The target was the IIA component of a fructose-family phosphotransferase system (PTS) from Bacillales.

Target sequence: MNYIIAAHGRYAQEVKNSCQMITGQTTNIAAVTFTEDMGVTDVLESYNAVYSPENETVIIVDIVGGTPCNAAQMFRAKYPEIKIVSGLSLGLIIPLSLGESLEGAIIGAQENIQFVELKANNSTVSDDGEEED

Starting minibinder sequence: GLQELLKEVKKLLEKAAVVIKEMQKKYKTPKEVINIERVVGVYETLANIYNAVLANPESKEAQKDLEEYMVFLKEFFKELFPEDGKLIQN

Every structure and outcome described here came from a computed prediction, and none was measured in a laboratory.

The first mutant combined E61H, D65M and Y69E, and by the score it was far inferior to the baseline, the starting design. On the binder's third helix, Glu61 had hydrogen-bonded to target His8 and Thr67, Asp65 had bonded to target Thr67 and Asn70, and Tyr69 had rested against target Met74. The mutant could not be placed reliably on the target. Losing the carboxylates at 61 and 65 was a plausible cause, though no mutation was isolated.

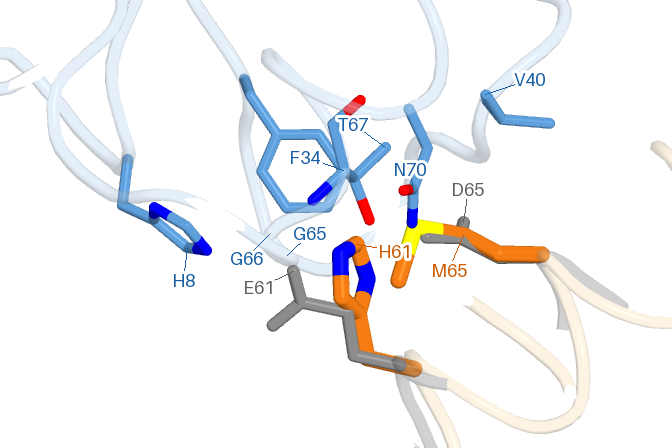
E61H and D65M overlaid on the earlier pose near target His8, Phe34, Thr67 and Asn70, with old side chains gray, new ones orange and target residues blue. Throughout, dashed lines are the polar contacts of just the one model drawn; the text goes by what most predictions agree on, which may be fewer bonds.

I49Q, K64F and D65Y together were also far inferior. In the baseline, binder Ile49 on the second helix lay against target Asn70, and binder Lys64 on the third against target Gly39. The mutant's position was uncertain, but a bulky ring at 65 probably could not reproduce the aspartate's close polar contacts.

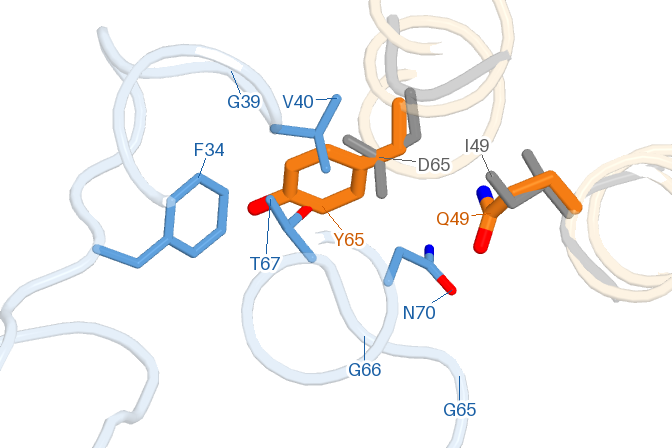
D65Y and I49Q overlaid on the earlier pose near target Val40, Thr67 and Asn70.

N48Q alone, on the second helix, proved far inferior by the score. Binder Asn48 had only grazed target Gln73, and the longer glutamine reached it with a hydrogen bond. Meanwhile, binder Arg38 lost its packing against target Ala77, so the new bond may have come at the expense of the fit elsewhere along that helix.

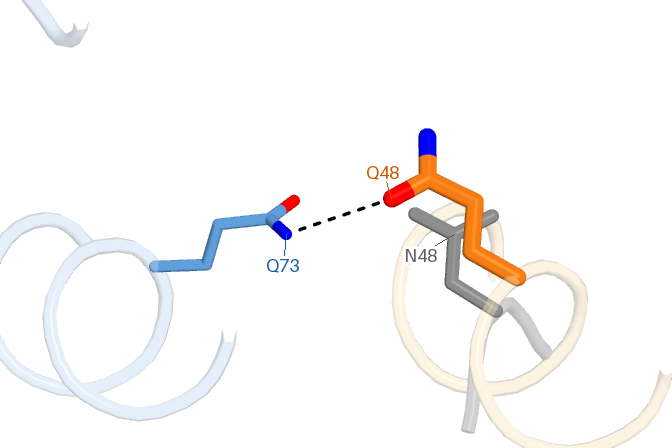
N48Q beside target Gln73.

E61D gave a mutant greatly inferior to the baseline. Binder Glu61 had bonded to target His8 and to both the side chain and backbone of Thr67, while lying against Phe34. The aspartate only brushed target Phe34 and Glu36. It kept the charge but was a methylene shorter, which suggested that the carboxylate needed glutamate's reach to meet its partners.

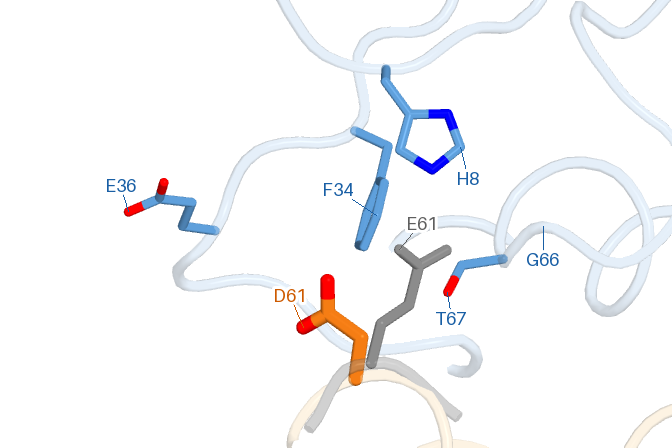
E61D near target His8, Phe34, Glu36 and Thr67.

A mutant carrying I36L, N48Q and K78Q was inferior by a wide margin. Neither Ile36 on the binder's second helix nor Lys78 on its third had made a lasting target contact, and no dependable arrangement of the complex emerged. N48Q had already been costly alone, but the share of the other mutations was unknown.

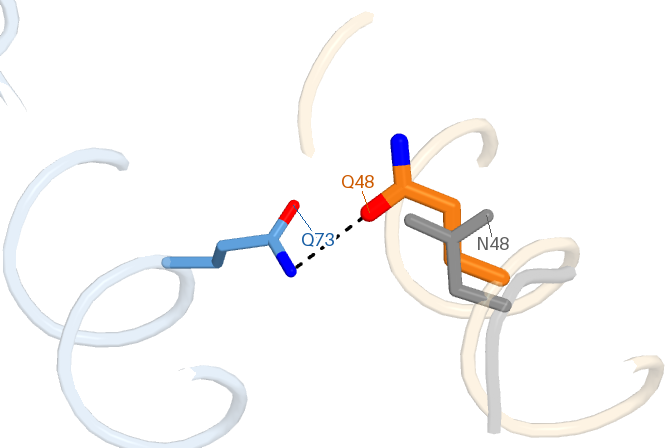
N48Q, from the triple mutant, near target Gln73.

Combining N48D, Y69E and F72M left the design far inferior by the score. Binder Tyr69 and Phe72, a turn apart on the third helix, had both lain against target Met74, a sulfur-bearing side chain that suits aromatic neighbours. The mutant had no trustworthy placement. Removing both rings and putting a charge beside the methionine may have spoiled this nonpolar patch, though N48D could also have contributed.

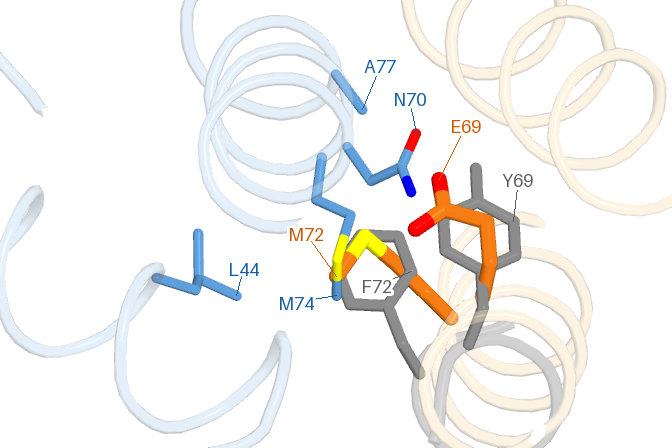
F72M and Y69E overlaid on the earlier pose near target Leu44, Asn70, Met74 and Ala77.

E37K was superior by the score and became the new baseline. This second-helix position had no persistent contact with the target as either glutamate or lysine, so the contacts did not explain the gain. Reversing the charge might have altered longer-range electrostatics or the binder's own helix.

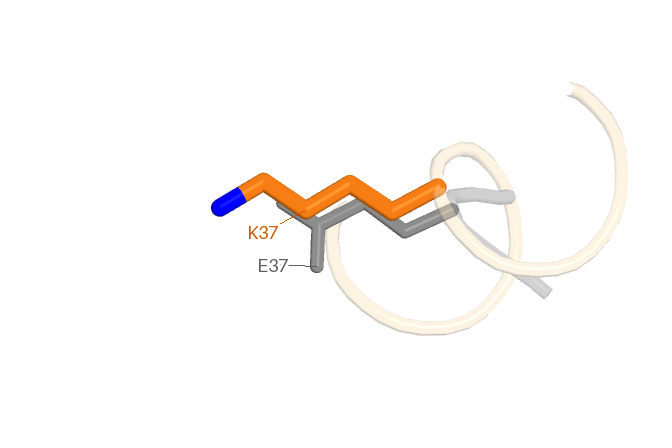
E37K on the binder, with no target residue near enough to draw.

Against that baseline, E61N, K64L and D65E together were inferior. Binder Asn61 and Leu64 no longer engaged the target, giving up the contacts around His8, Phe34 and Gly39. Binder Glu65 kept the hydrogen bonds to target Thr67 and Asn70 and touched Val40, while binder Ile34 gained contact with target Pro80. Retaining a carboxylate at 65 may have limited the damage.

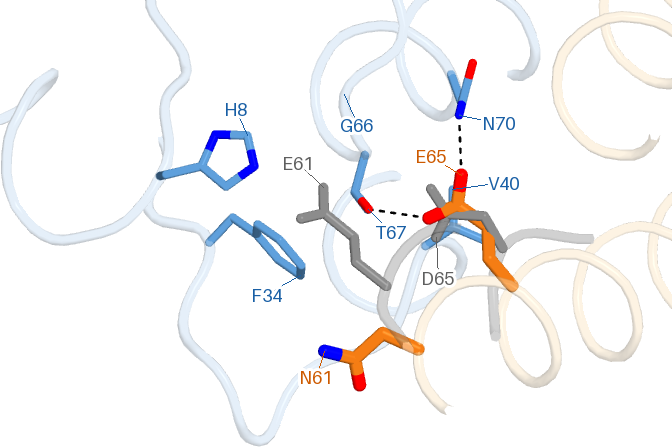
D65E and E61N near target His8, Phe34, Val40, Thr67 and Asn70.

The E61Y mutant also came out inferior to the baseline. The tyrosine settled against target Phe34 and Glu36, but the hydrogen bonds to His8 and Thr67 were gone. Ring packing apparently did not make up for a polar anchor.

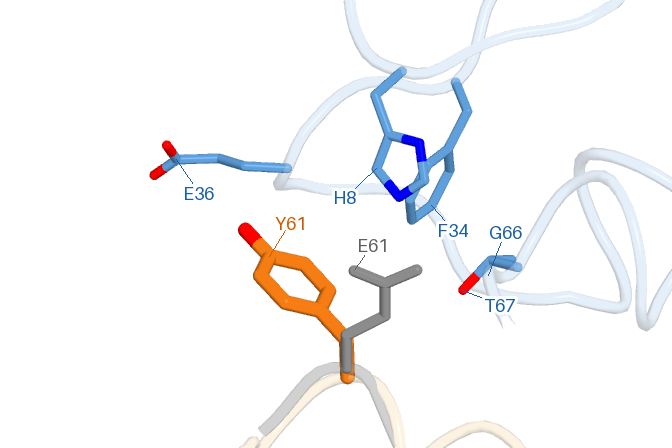
E61Y near target His8, Phe34, Glu36 and Thr67.

E4K, on the binder's first helix, was about level with the baseline and was not kept. Neither residue held any regular contact with the target. Since this was the same charge reversal as E37K, a more positive binder did not seem to be enough in itself.

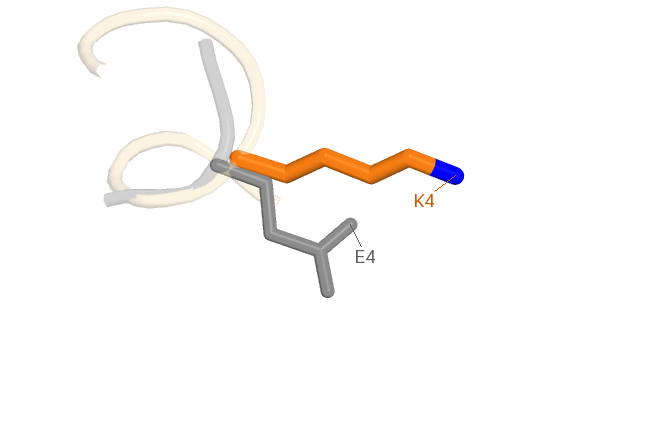
E4K on the binder, with no target residue within drawing distance.

With I49T, D65M and F72L, the design was far inferior. Binder Ile49 and Asp65 had both met target Asn70, and in this baseline Phe72 rested on target Leu44 as well as Met74. The prediction did not settle on an arrangement for the mutant. Methionine lacks aspartate's hydrogen-bonding oxygens, and the other mutations shrank nonpolar side chains, so any of them could have contributed.

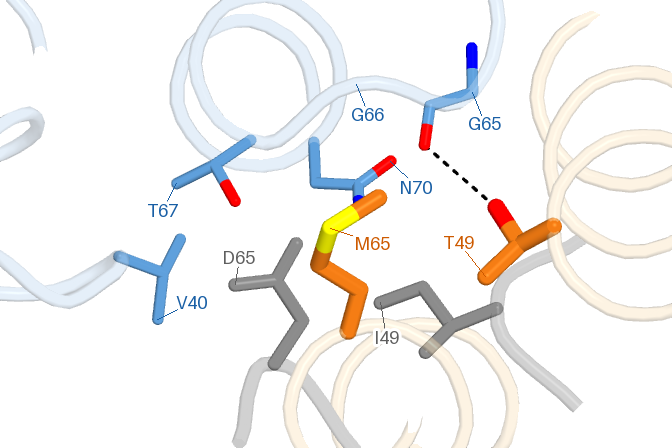
D65M and I49T near target Val40, Thr67 and Asn70.

G1S, P30E and S59N together were far superior by the score, and they joined E37K in the baseline. Binder positions 1 and 59 lay in loops and position 30 in the second helix, and none held a target contact before or after. Elsewhere, binder Tyr69 gained packing against target Val40 and Asn70 and a hydrogen bond to the Asn70 backbone. Binder Glu68 lost its packing against target Val40, and Phe72 parted from target Leu44. Replacing a proline may have changed how the helices sat, but the effect seemed indirect and could not be assigned to one mutation.

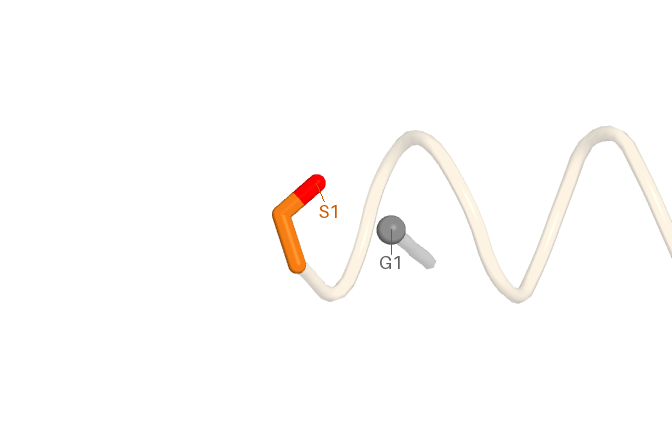
G1S on the binder, with no target residue close enough to show.

The mutant with D65N, E68S and F76D fell far below the new baseline by the score. Binder Glu68 had hydrogen-bonded to the backbone of target Val40 and Thr41 and to the Thr41 side chain, and binder Phe76 had covered target Ala77. No reliable complex was predicted. Serine was probably too short to stand in for Glu68, aspartate at 76 would have faced a nonpolar surface, and asparagine removed the charge at 65, but these effects were not separated.

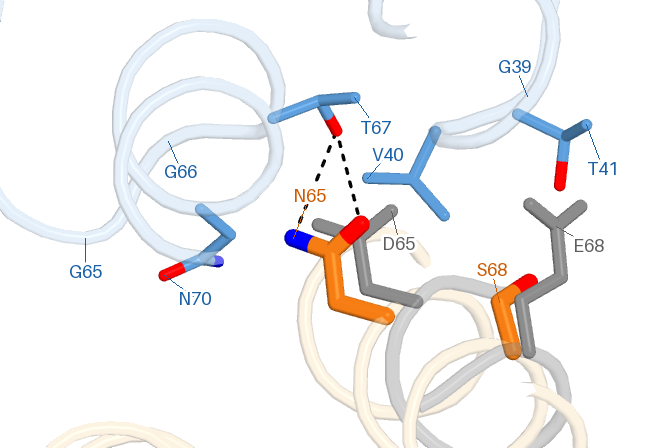
D65N and E68S near target Val40, Thr41, Thr67 and Asn70.

R38E, E68D and F72H made a greatly inferior mutant. Binder Arg38 had bonded to the backbone of target Ala77 and leaned on Pro80, whereas glutamate lay against target Lys78. Binder Asp68 only skimmed target Gly39, Val40 and Thr41, echoing the loss of reach at 61. Binder His72 met target Thr41 and Leu44 in place of Met74 and Ala77, and Tyr69 lost a hydrogen bond to the target Met74 backbone. With so much rearranged, no single cause could be picked out.

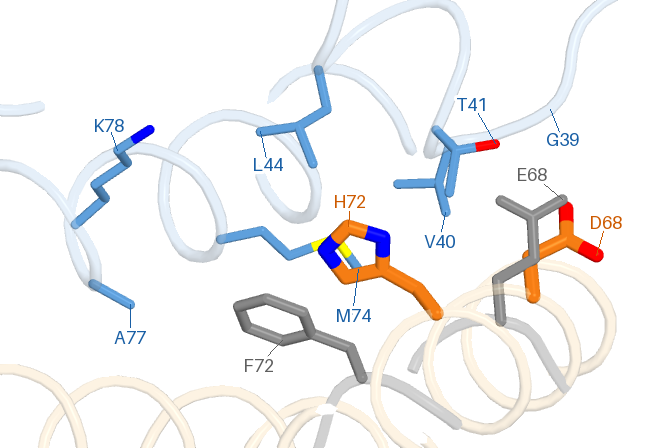
E68D and F72H near target Val40, Thr41, Leu44, Met74 and Ala77.

On its own, D65I was far inferior by the score. Binder Asp65 had nestled against target Val40 and Thr67 while bonding to Thr67 and Asn70, and with isoleucine the binder could no longer be positioned with confidence. A branched hydrocarbon cannot accept those hydrogen bonds. This was the clearest evidence that the site depended on them, and it made position 65 a likely contributor to the earlier combined losses.

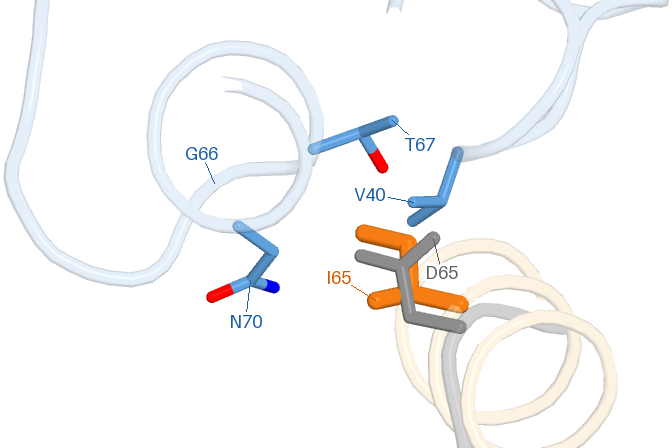
D65I overlaid on the earlier pose near target Val40, Gly66, Thr67 and Asn70.

V9I, in the first helix, was inferior to the baseline by a large margin. Neither valine nor isoleucine engaged the target, although target Val40 now packed with binder Glu68 instead of Asp65. That small shift did not explain so large a loss. The added bulk may have disturbed packing within the binder.

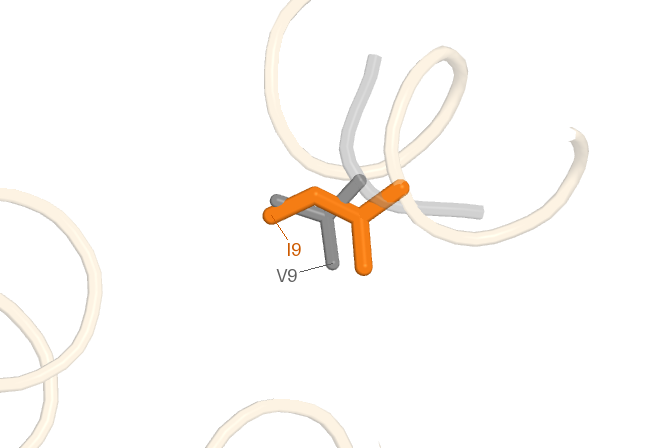
V9I with the earlier binder overlaid on the new pose, and no target residue near enough to draw.

A mutant with E30P, E68Q and K78E was inferior by the score. Binder Gln68 kept the bonds to the backbone of target Val40 and Thr41 but lost the one to the Thr41 side chain, and Asp65 came away from target Val40. Binder positions 30 and 78 remained out of contact. Glutamine's length seemed to preserve much of glutamate's role, and the restored proline or the charge reversal at 78 might equally have caused the decline.

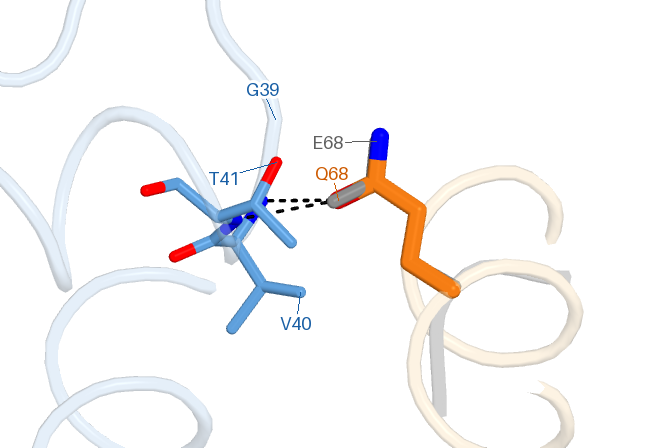
E68Q beside target Gly39, Val40 and Thr41.

I49E, E61Q and K64R together proved far inferior. Binder Glu49 gained a hydrogen bond to target Asn70, and Arg64 bonded to the backbone of target Asp37 and formed a salt bridge with target Asp42. However, binder Gln61 gave up target His8 and Thr67 for the Met38 backbone. Binder Thr45 also lost its packing against target Gln73, as did Asp65 and Tyr69 against target Val40. The new polar contacts apparently could not replace the original ones.

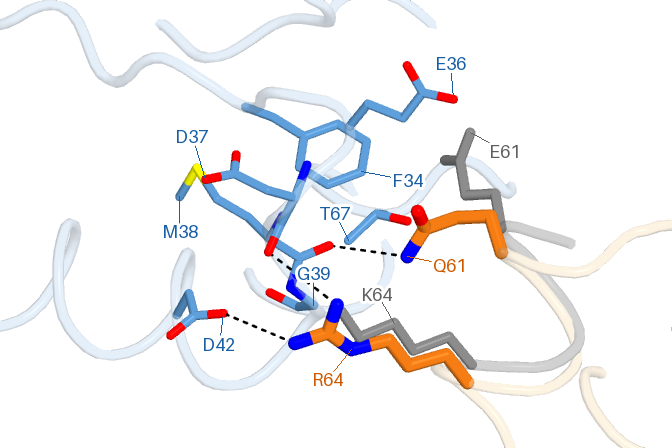
E61Q and K64R near target Phe34, Asp37, Met38, Asp42 and Thr67.

The combination of N48Q, Y69F and K78E was inferior to the baseline. Lacking the hydroxyl, binder Phe69 kept its contact with target Met74 but lost the bonds to the Asn70 and Met74 backbone and the packing against Val40 and Asn70. Binder Gln48 again bonded to target Gln73, Glu68 gained packing against target Val40, and Glu78 stayed out of contact. The hydroxyl probably mattered, although N48Q had been harmful alone in the starting design.

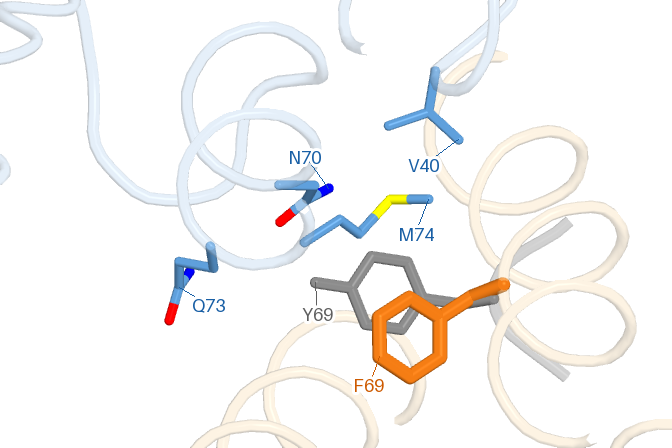
Y69F near target Val40, Asn70, Gln73 and Met74.

The best design overall carried G1S, P30E, E37K and S59N. It was far superior to the starting design by the score, and its interface was predicted with confidence.

Final minibinder sequence: SLQELLKEVKKLLEKAAVVIKEMQKKYKTEKEVINIKRVVGVYETLANIYNAVLANPENKEAQKDLEEYMVFLKEFFKELFPEDGKLIQN

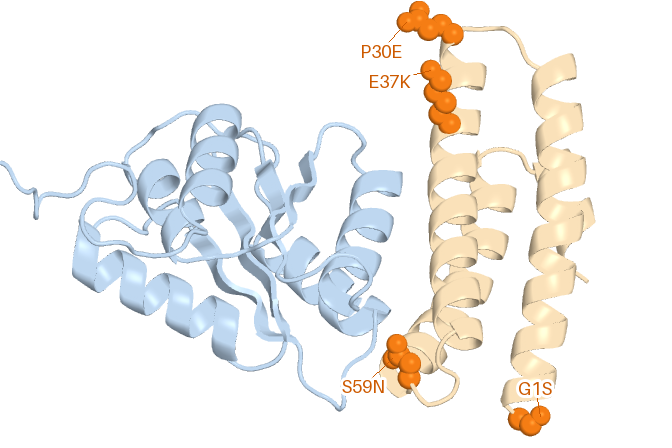
The whole final complex, with the target pale blue, the binder pale orange and the side chains that differ from the start as orange spheres.

The predictions favored a binder whose third helix presented carboxylates followed by aromatic rings. Binder Glu61 met target His8 and Thr67, Asp65 met target Thr67 and Asn70, and Glu68 met target Val40 and Thr41. Every mutant that altered one of these was inferior, with single mutations establishing the point at 61 and 65. Positions 61 and 68 appeared to need glutamate's length, and at 65 glutamate was the only replacement seen to keep the hydrogen bonds. Further along, binder Tyr69, Phe72 and Phe76 covered target Met74 and Ala77, with the tyrosine also bonding to the target backbone, though these rings were changed only in combinations. Support came from binder Arg38 at target Ala77 and Pro80, Thr45 at Gln73, Ile49 at Asn70 and Lys64 at Gly39.

The predictions disfavored shortening or neutralizing the carboxylates, placing acids on the aromatic face, and lengthening binder Asn48 to reach target Gln73. Added contacts did not by themselves improve predicted binding. The gains came from positions outside the interface, with every contacting side chain retained, yet such positions were not all free to change: the predictions strongly preferred valine to isoleucine at binder position 9.